Our target is subunit F of a V-type ATP synthase from Clostridia, a small component of the enzyme's central rotor. The site is a largely hydrophobic face, where strands form a floor bordered by helices and loops. Every structure and binding effect here comes from computation, and none has been measured.

Here is the target: MAGQIAVVGPKDAVLAFRALGVTVAPAREPEAVSQAIFRLAKEGYAVIFVTEEEAEGAKEMIARFAAEPLPAIIPIPGASGANGFGMRAVRANVEKAVGVDILLEKKGEE

And here is the starting binder, a 63-residue miniprotein: SLSEPEKKKLRILEAIAEDIEDMLRLLAEARESDDEEEIKRLYAEAREKKEAIEEKTEEVVAS

Predicted starting complex, target first:
């Protein structure tokens, strides 16, 4: 599964990703979301998108992977991820999740 | 300052971030469109970005 992408969230927010060949794990309840994230991480998915509302309910699970460069667990806009407001925050979420900000901080320390 | 391996990793991670943003934007545009040919094109472009992300993440793991 190296390099593979998955998405976790309510079915209506995540179905479009299936058309791209992204693994889709529908979940809404905090425990189910956490279990999906854990399972996908253990299966070796490199990028795991999680809808923002559902990510809040699973923040303890997400924190377990924060020190590792992968999996990158990235909050994305929910059912309206297609529609705008969340897209402005997406770049920042992506950069944080993949560790760009950490490397840039290291670069600037000197 | 960054070592040469760290500089390479940063460039790859920045490219991954750009590809992810592009992929998500293309999906958002496709959901807003009512033109079937535009939707097909946007999904095809989004799929290309998804494949590029996968290639680059494999490169990060290997480096």
């Amino acid at each position: 599964m190296a390099g593979q992408i998955a998405v976790v969230g309510p079915k209506d927010a995540v179905l479009a990703f299936r058309a791209l060949g992204v693994t889709v794990a529908p979940a809404r309840e905090p425990e189910a979301v956490s279990q999906a994230i854990f399972r996908l991480a253990k299966e070796g998915y490199a990028v795991i998108f999680v809808t923002e509302e559902e990510a809040e309910g699973a923040k303890e699970m997400i924190a377990r992977f924060a020190a590792e460069p992968l999996p990158a667990i990235i909050p994305i806009p929910g059912a309206s991820g297609a529609n705008g407001f969340g897209m402005r925050a997406v770049r920042a979420n992506v950069e944080k999740a993949v560790g760009v900000d950490i490397l840039l901080e290291k670069k600037g320390e000197e | 300052s960054l070592s040469e391996p760290e500089k390479k990793k940063l460039r790859i991670l920045e490219a991954i971030a750009e590809d992810i943003e592009d992929m998500l934007r293309l999906l958002a545009e496709a959901r807003e469109s009512d033109d079937e040919e535009e939707i097909k094109r946007l999904y095809a472009e989004a799929r290309e970005k998804k494949e590029a992300i996968e290639e680059k993440t494999e490169e990060v793991v290997a480096s």

The binder has two helices. The first lies across the target's F17, L20, F49 and V94, with the binder's N-terminus near the target's tail. The second runs past target A19 and L20 toward I5. We compare each variant with the running best, which is initially this starting design.

We begin with Y43L, K50N and E54A, all on the second helix. Y43 rests on target A19, K50 on I5, G21 and V22, and E54 on G3, Q4 and I5. When these changes are introduced, the predicted complex is far weaker. No reliable pose emerges. Shortening all three side chains may strip away this helix's support, though we can't single out a culprit.

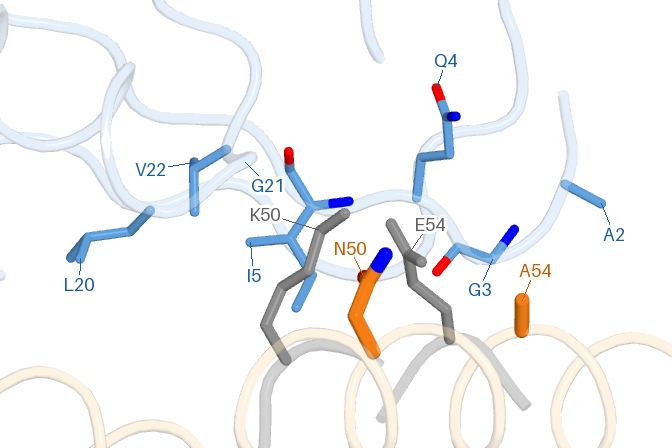
K50N and E54A near target I5, G21 and V22, with old side chains in gray, new ones in orange and target residues in blue. Throughout, dashed lines are the polar contacts of just the one model drawn; only those that persist from model to model count as bonds in the text.

Now A28E, where the alanine only grazes target N83. With A28E in place, the binder is predicted to underperform the running best. The glutamate reaches target A82, while binder S1 loses its packing against E110. Perhaps a negative charge suits this loop poorly, but the contacts don't settle it.

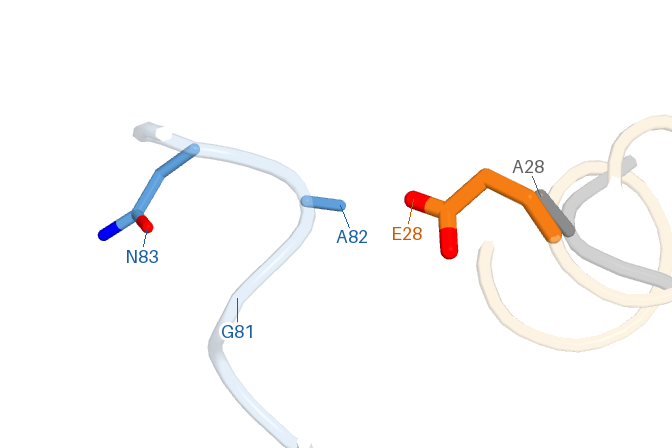
A28E beside target G81, A82 and N83.

S1W replaces that serine, which packs against target E110 and hydrogen-bonds with its backbone. Introduce S1W and what you get is a predicted decline in binding. The tryptophan merely brushes target K107, so we seem to have traded a polar contact for bulk with nowhere to settle.

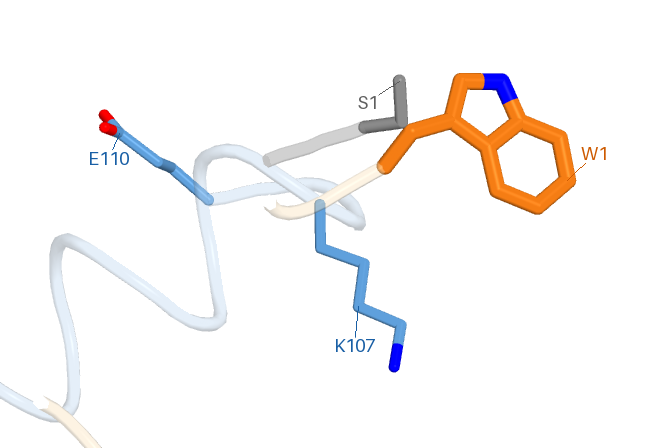
S1W with target K107 and E110.

Next door is L2W, at a leucine lying against target K106 and K107. The model suggests that L2W leaves affinity lower than before. The tryptophan moves onto target L103, and binder E6 loses its salt bridge to K106. The big ring probably disturbs how the tail sits.

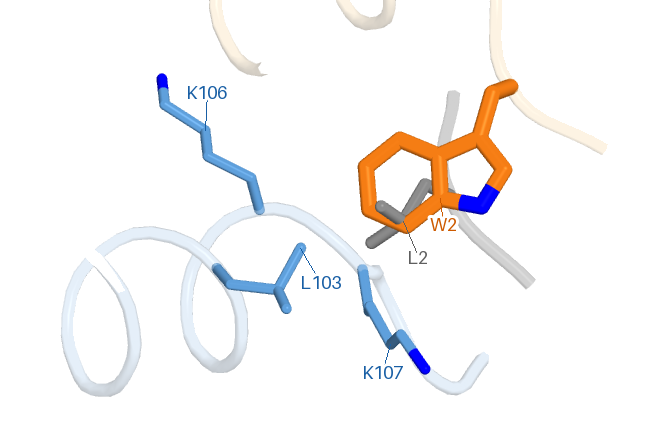
L2W with target L103, K106 and K107.

E21M removes a glutamate that leans on target R91 and forms a salt bridge with it. With E21M, the binder's predicted hold on the target is essentially unchanged. Methionine packs against target V90, R91 and V94, and that hydrophobic contact plausibly makes up for the lost charge pair. We keep the glutamate.

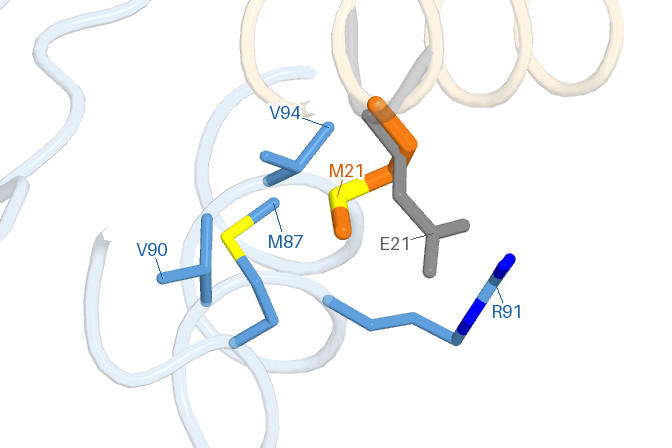
E21M among target M87, V90, R91 and V94.

Then come L13F, A17K and A28E together. L13 touches target V98, A17 touches V94, and A28 skims N83. This combination in the binder greatly weakens predicted binding, and the model can't place it with confidence. A28E was unfavorable alone, and a ring and a charge against those valines may compound the problem.

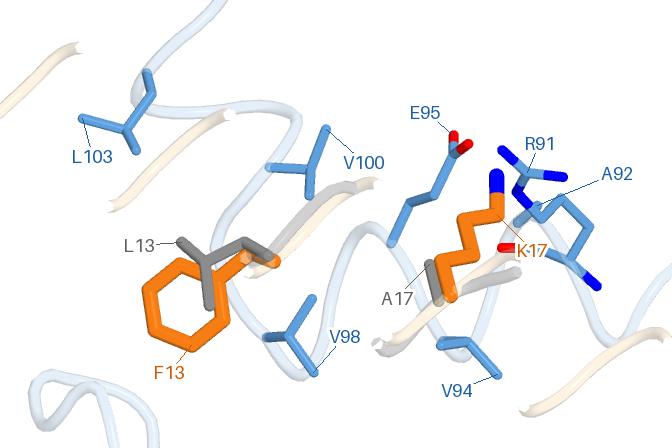
L13F and A17K near target V94 and V98, with the variant laid onto the earlier design's pose.

Consider L27N, E29D and R31V. L27 sits on target F17 and L20, E29 has no lasting partner, and R31 lightly touches D12, A13, A79 and A82. When these are introduced, the computed complex is much weaker. Again there is no dependable pose. A polar asparagine on a hydrophobic patch is the natural suspect, though it isn't tested alone.

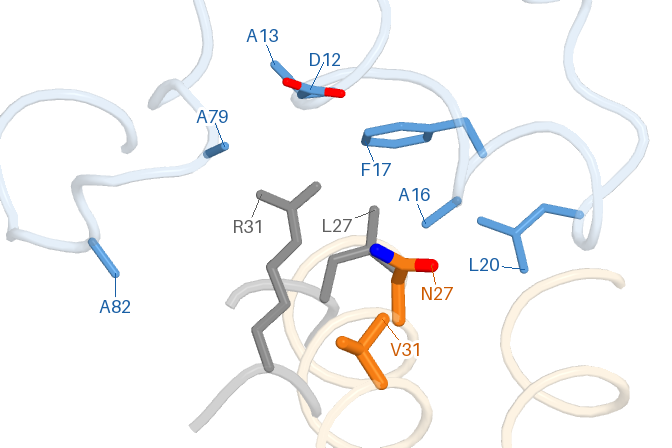
L27N and R31V near target F17, L20 and A79.

We return to the alanine beside target N83 with A28R. With A28R in place, the binder is predicted to outbind the running best by a wide margin, so we carry it forward. The arginine itself only grazes target G81, but the pose shifts. Binder K9 hydrogen-bonds to the backbone of target P69, I16 meets F49, and S1 and L2 let go of the tail. Since glutamate did the opposite to predicted binding, charge may matter here, though the arginine's own contacts don't explain the gain.

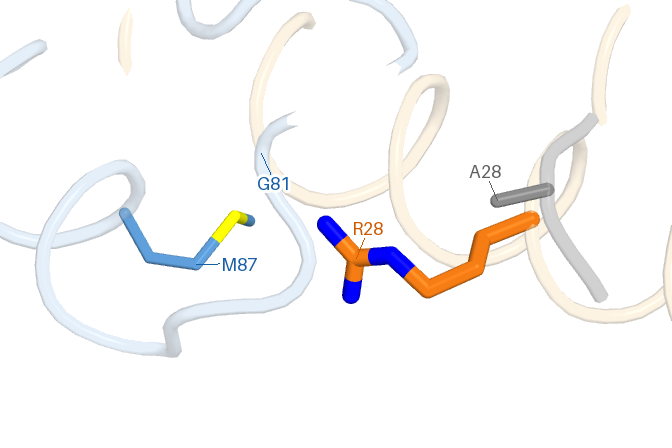
A28R near target G81 and M87, with the old binder laid onto the new pose.

K8L changes a lysine with no steady partner on the target. Introduce K8L and what you get is a predicted improvement in binding, and a new running best. The leucine packs on target P69 and L70, and as the pose shifts again, binder P5 settles against A67, E68 and P69. Leucine likely gives the first helix a hydrophobic foothold on this loop.

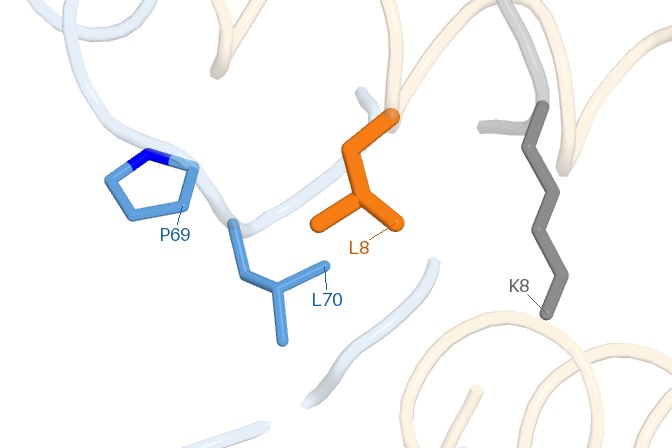
K8L with target P69 and L70, the old binder laid onto the new pose.

Now L24F, where the leucine touches target F17 and I76. The model suggests that L24F leaves affinity lower than before. The ring keeps those neighbors and adds target F49, F85 and V90. Touching more needn't mean fitting better, and the ring may crowd this pocket.

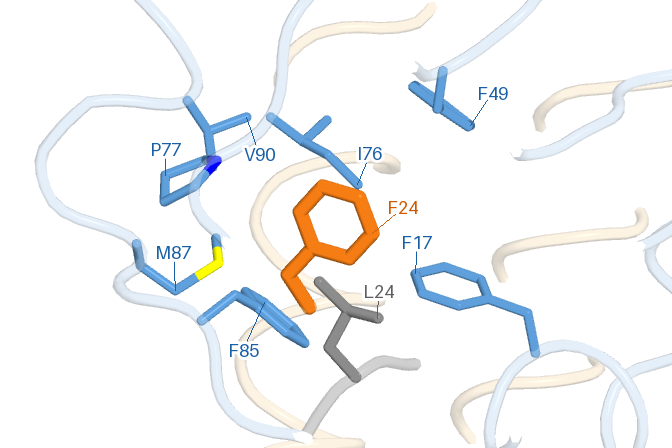
L24F among target F17, F49, I76, F85 and V90.

I16F enlarges a residue that just reaches target V47 and I74. With I16F, the predicted hold loosens sharply. The ring contacts target V47, L70 and V98, but the binder shifts, with P5 leaving its loop and L2 returning to the tail. The extra bulk seems to pry the helix out of position.

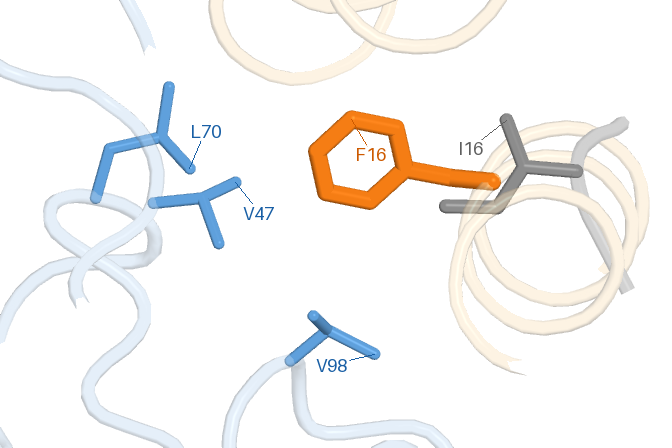
I16F with target V47, L70 and V98, the old binder laid onto the new pose.

Take L27V, R31V and R47G. L27 covers target A16, F17 and L20, R31 rests on A79, and R47 packs on L20 while hydrogen-bonding to the backbone of A19. These changes in the binder severely weaken predicted binding. V27 no longer reaches L20, V31 leaves A79, and G47 loses the hydrogen bond. Shorter side chains probably leave this patch poorly covered, and glycine may also destabilize the helix.

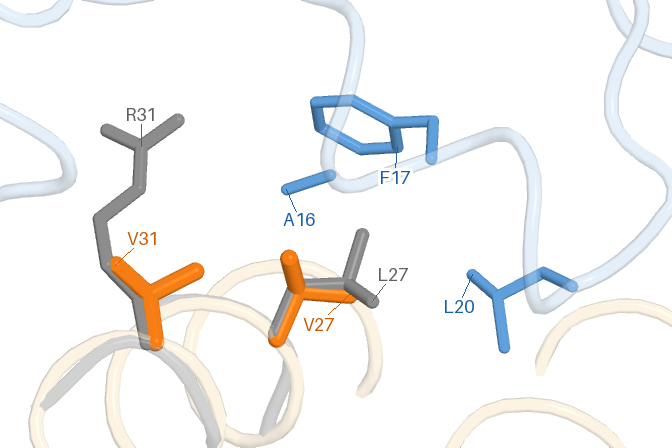
L27V and R31V near target A16, F17 and L20, with the old binder laid onto the new pose.

Next we have L8M, K9Q and R31F. L8 lies on target P69 and L70, and R31 on A79. K9 now packs on target A72 and hydrogen-bonds to the backbones of F65, A66 and E68. When the three are introduced, the modelled complex is far weaker. M8 and F31 find no stable contacts, Q9 only brushes P69 and L103, and the pose moves. Lysine's charged tip suits backbone carbonyls, so losing it along with the leucine plausibly unfastens this end.

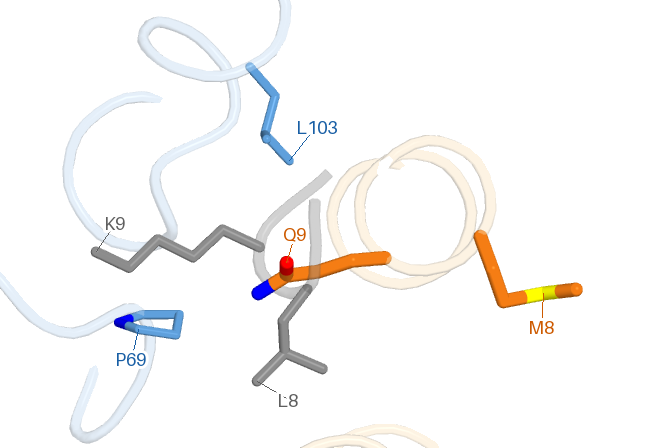
K9Q and L8M near target P69 and L103, with the old binder laid onto the new pose.

T57Y alters a threonine in faint contact with target A46 and V47. With T57Y in place, the binder is predicted to fall far short of the running best. The tyrosine packs on target A46 and L70, while binder L8 and V61 both lose L70. The ring apparently displaces useful contacts.

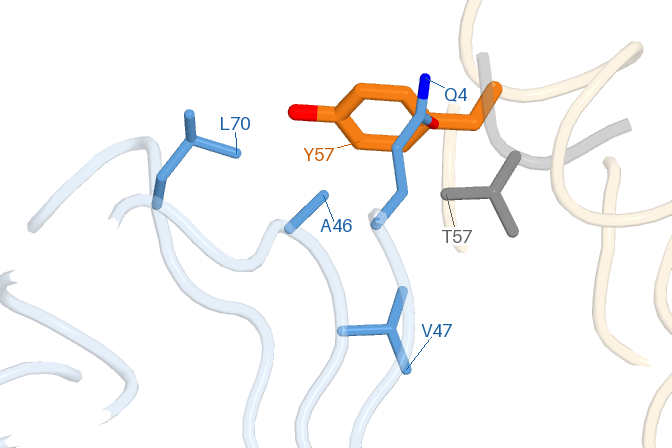
T57Y among target A46, V47 and L70.

Now P5Y, L8I and R47I. P5 lies along target A67, E68 and P69, L8 on P69 and L70, and R47 on L20, with its hydrogen bond to A19. Introduce these and what you get is a predicted decline in binding. Y5 keeps the proline's partners, but I8 scarcely reaches P69, and I47 stays on L20 without the hydrogen bond. Either loss could be responsible.

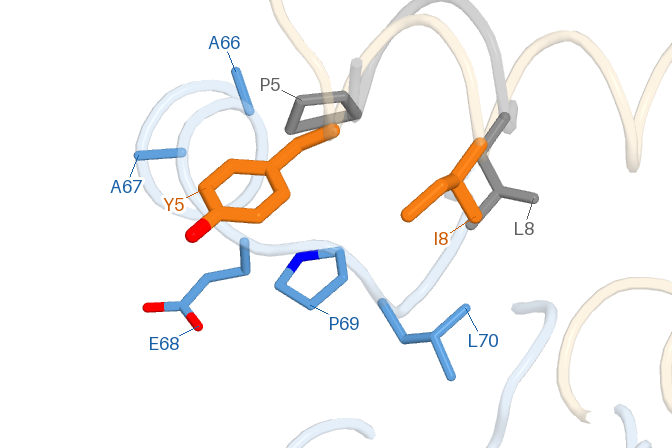
P5Y and L8I along target A66 to L70.

L10H swaps a leucine that rests on target V98. The model suggests that L10H leaves affinity about where it was. Histidine packs on target V100 instead, and binder R31 gains a hydrogen bond to the backbone of A79. This position seems tolerant, and we retain the leucine.

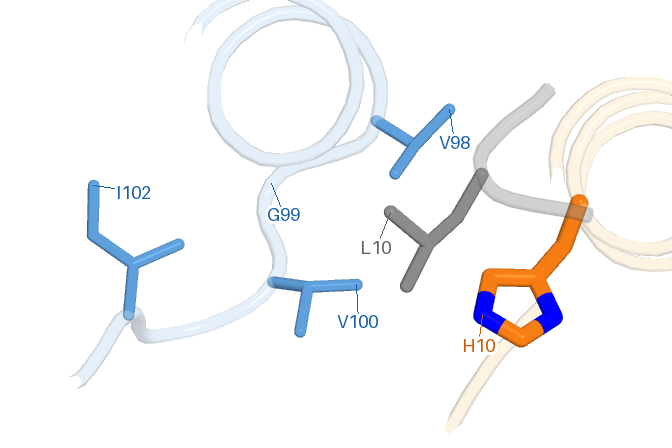
L10H near target V98 and V100.

Then we have I20L, E21D and V61I. I20 sits on target F49, E21 in this pose forms a salt bridge with K106, and V61 touches L70. With these changes, the predicted hold tightens, and all three are carried forward. L20 now spans target F49 and V90, and I61 stays on L70. D21 packs against target F85 and G86 and hydrogen-bonds to the backbone of G86, while binder A17 picks up M87. Closer packing and a short polar side chain that fits the loop could both contribute, but we can't divide the credit.

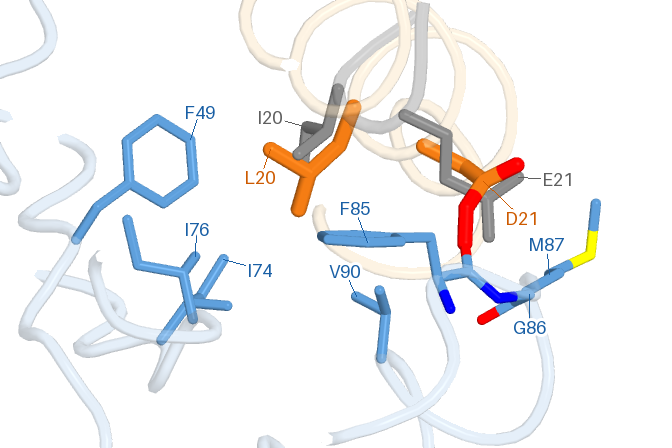
I20L and E21D near target F49, F85, G86 and V90.

E58V replaces a glutamate lying against target A2. E58V in the binder leaves predicted binding much as it is. Valine just skims target A2 and G3, suggesting that this peripheral contact matters little. The glutamate stays.

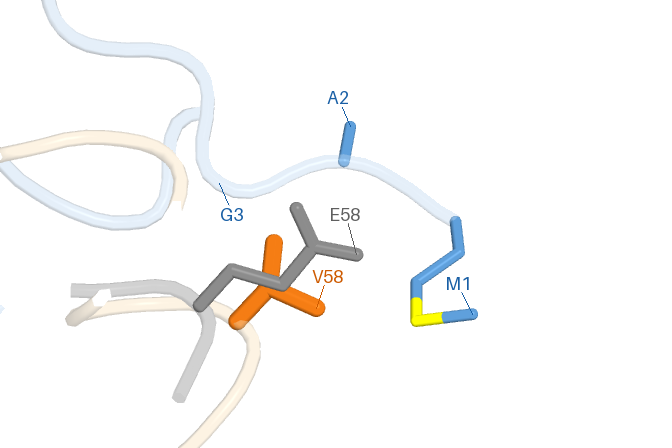
E58V beside target M1, A2 and G3.

Consider I16V, Y43N and A46K. I16 lightly touches target F49 and I74, Y43 rests on A19, and A46 on L20. When these are introduced, the predicted complex is much weaker. V16 loses touch with the target, and N43 leaves A19. K46 still meets target L20, but binder L27 and K50 no longer do. A long, charged side chain may disrupt the packing there, although the other changes could share the blame.

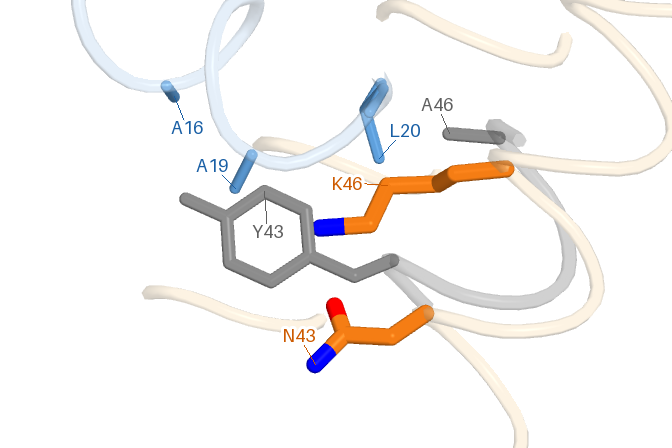
Y43N and A46K near target A16, A19 and L20.

The best design overall therefore carries K8L, I20L, E21D, A28R and V61I. It is predicted to bind far better than the start, with a confidently modelled interface.

Here is its sequence: SLSEPEKLKLRILEAIAEDLDDMLRLLREARESDDEEEIKRLYAEAREKKEAIEEKTEEVIAS

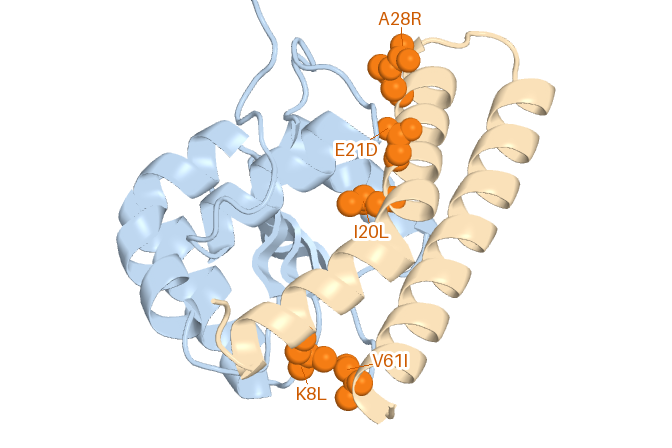
The final complex, with the target in pale blue, the binder in pale orange and the side chains that differ from the start as orange spheres.

So what does this target want? The predictions favor medium-sized aliphatic side chains at the center, with binder L20 on target F49 and V90, L24 on F17, I76 and F85, and L27 on F17 and L20. At one end, they favor binder L8 and I61 against target L70, with K9 bonding to the nearby backbone. At the other, they favor arginine at binder position 28, which ends up on target F85, and, as part of a combined change, aspartate at 21 beside G86. The best design also keeps binder Y43, A46, R47 and K50 around target A19 and L20, although these were only changed in groups.

Binder positions 10 and 58 look forgiving. The predictions argue against aromatic bulk at 1, 2, 16, 24 and 57, against glutamate at 28, and, less certainly, against shortening the side chains that cover target F17 and L20.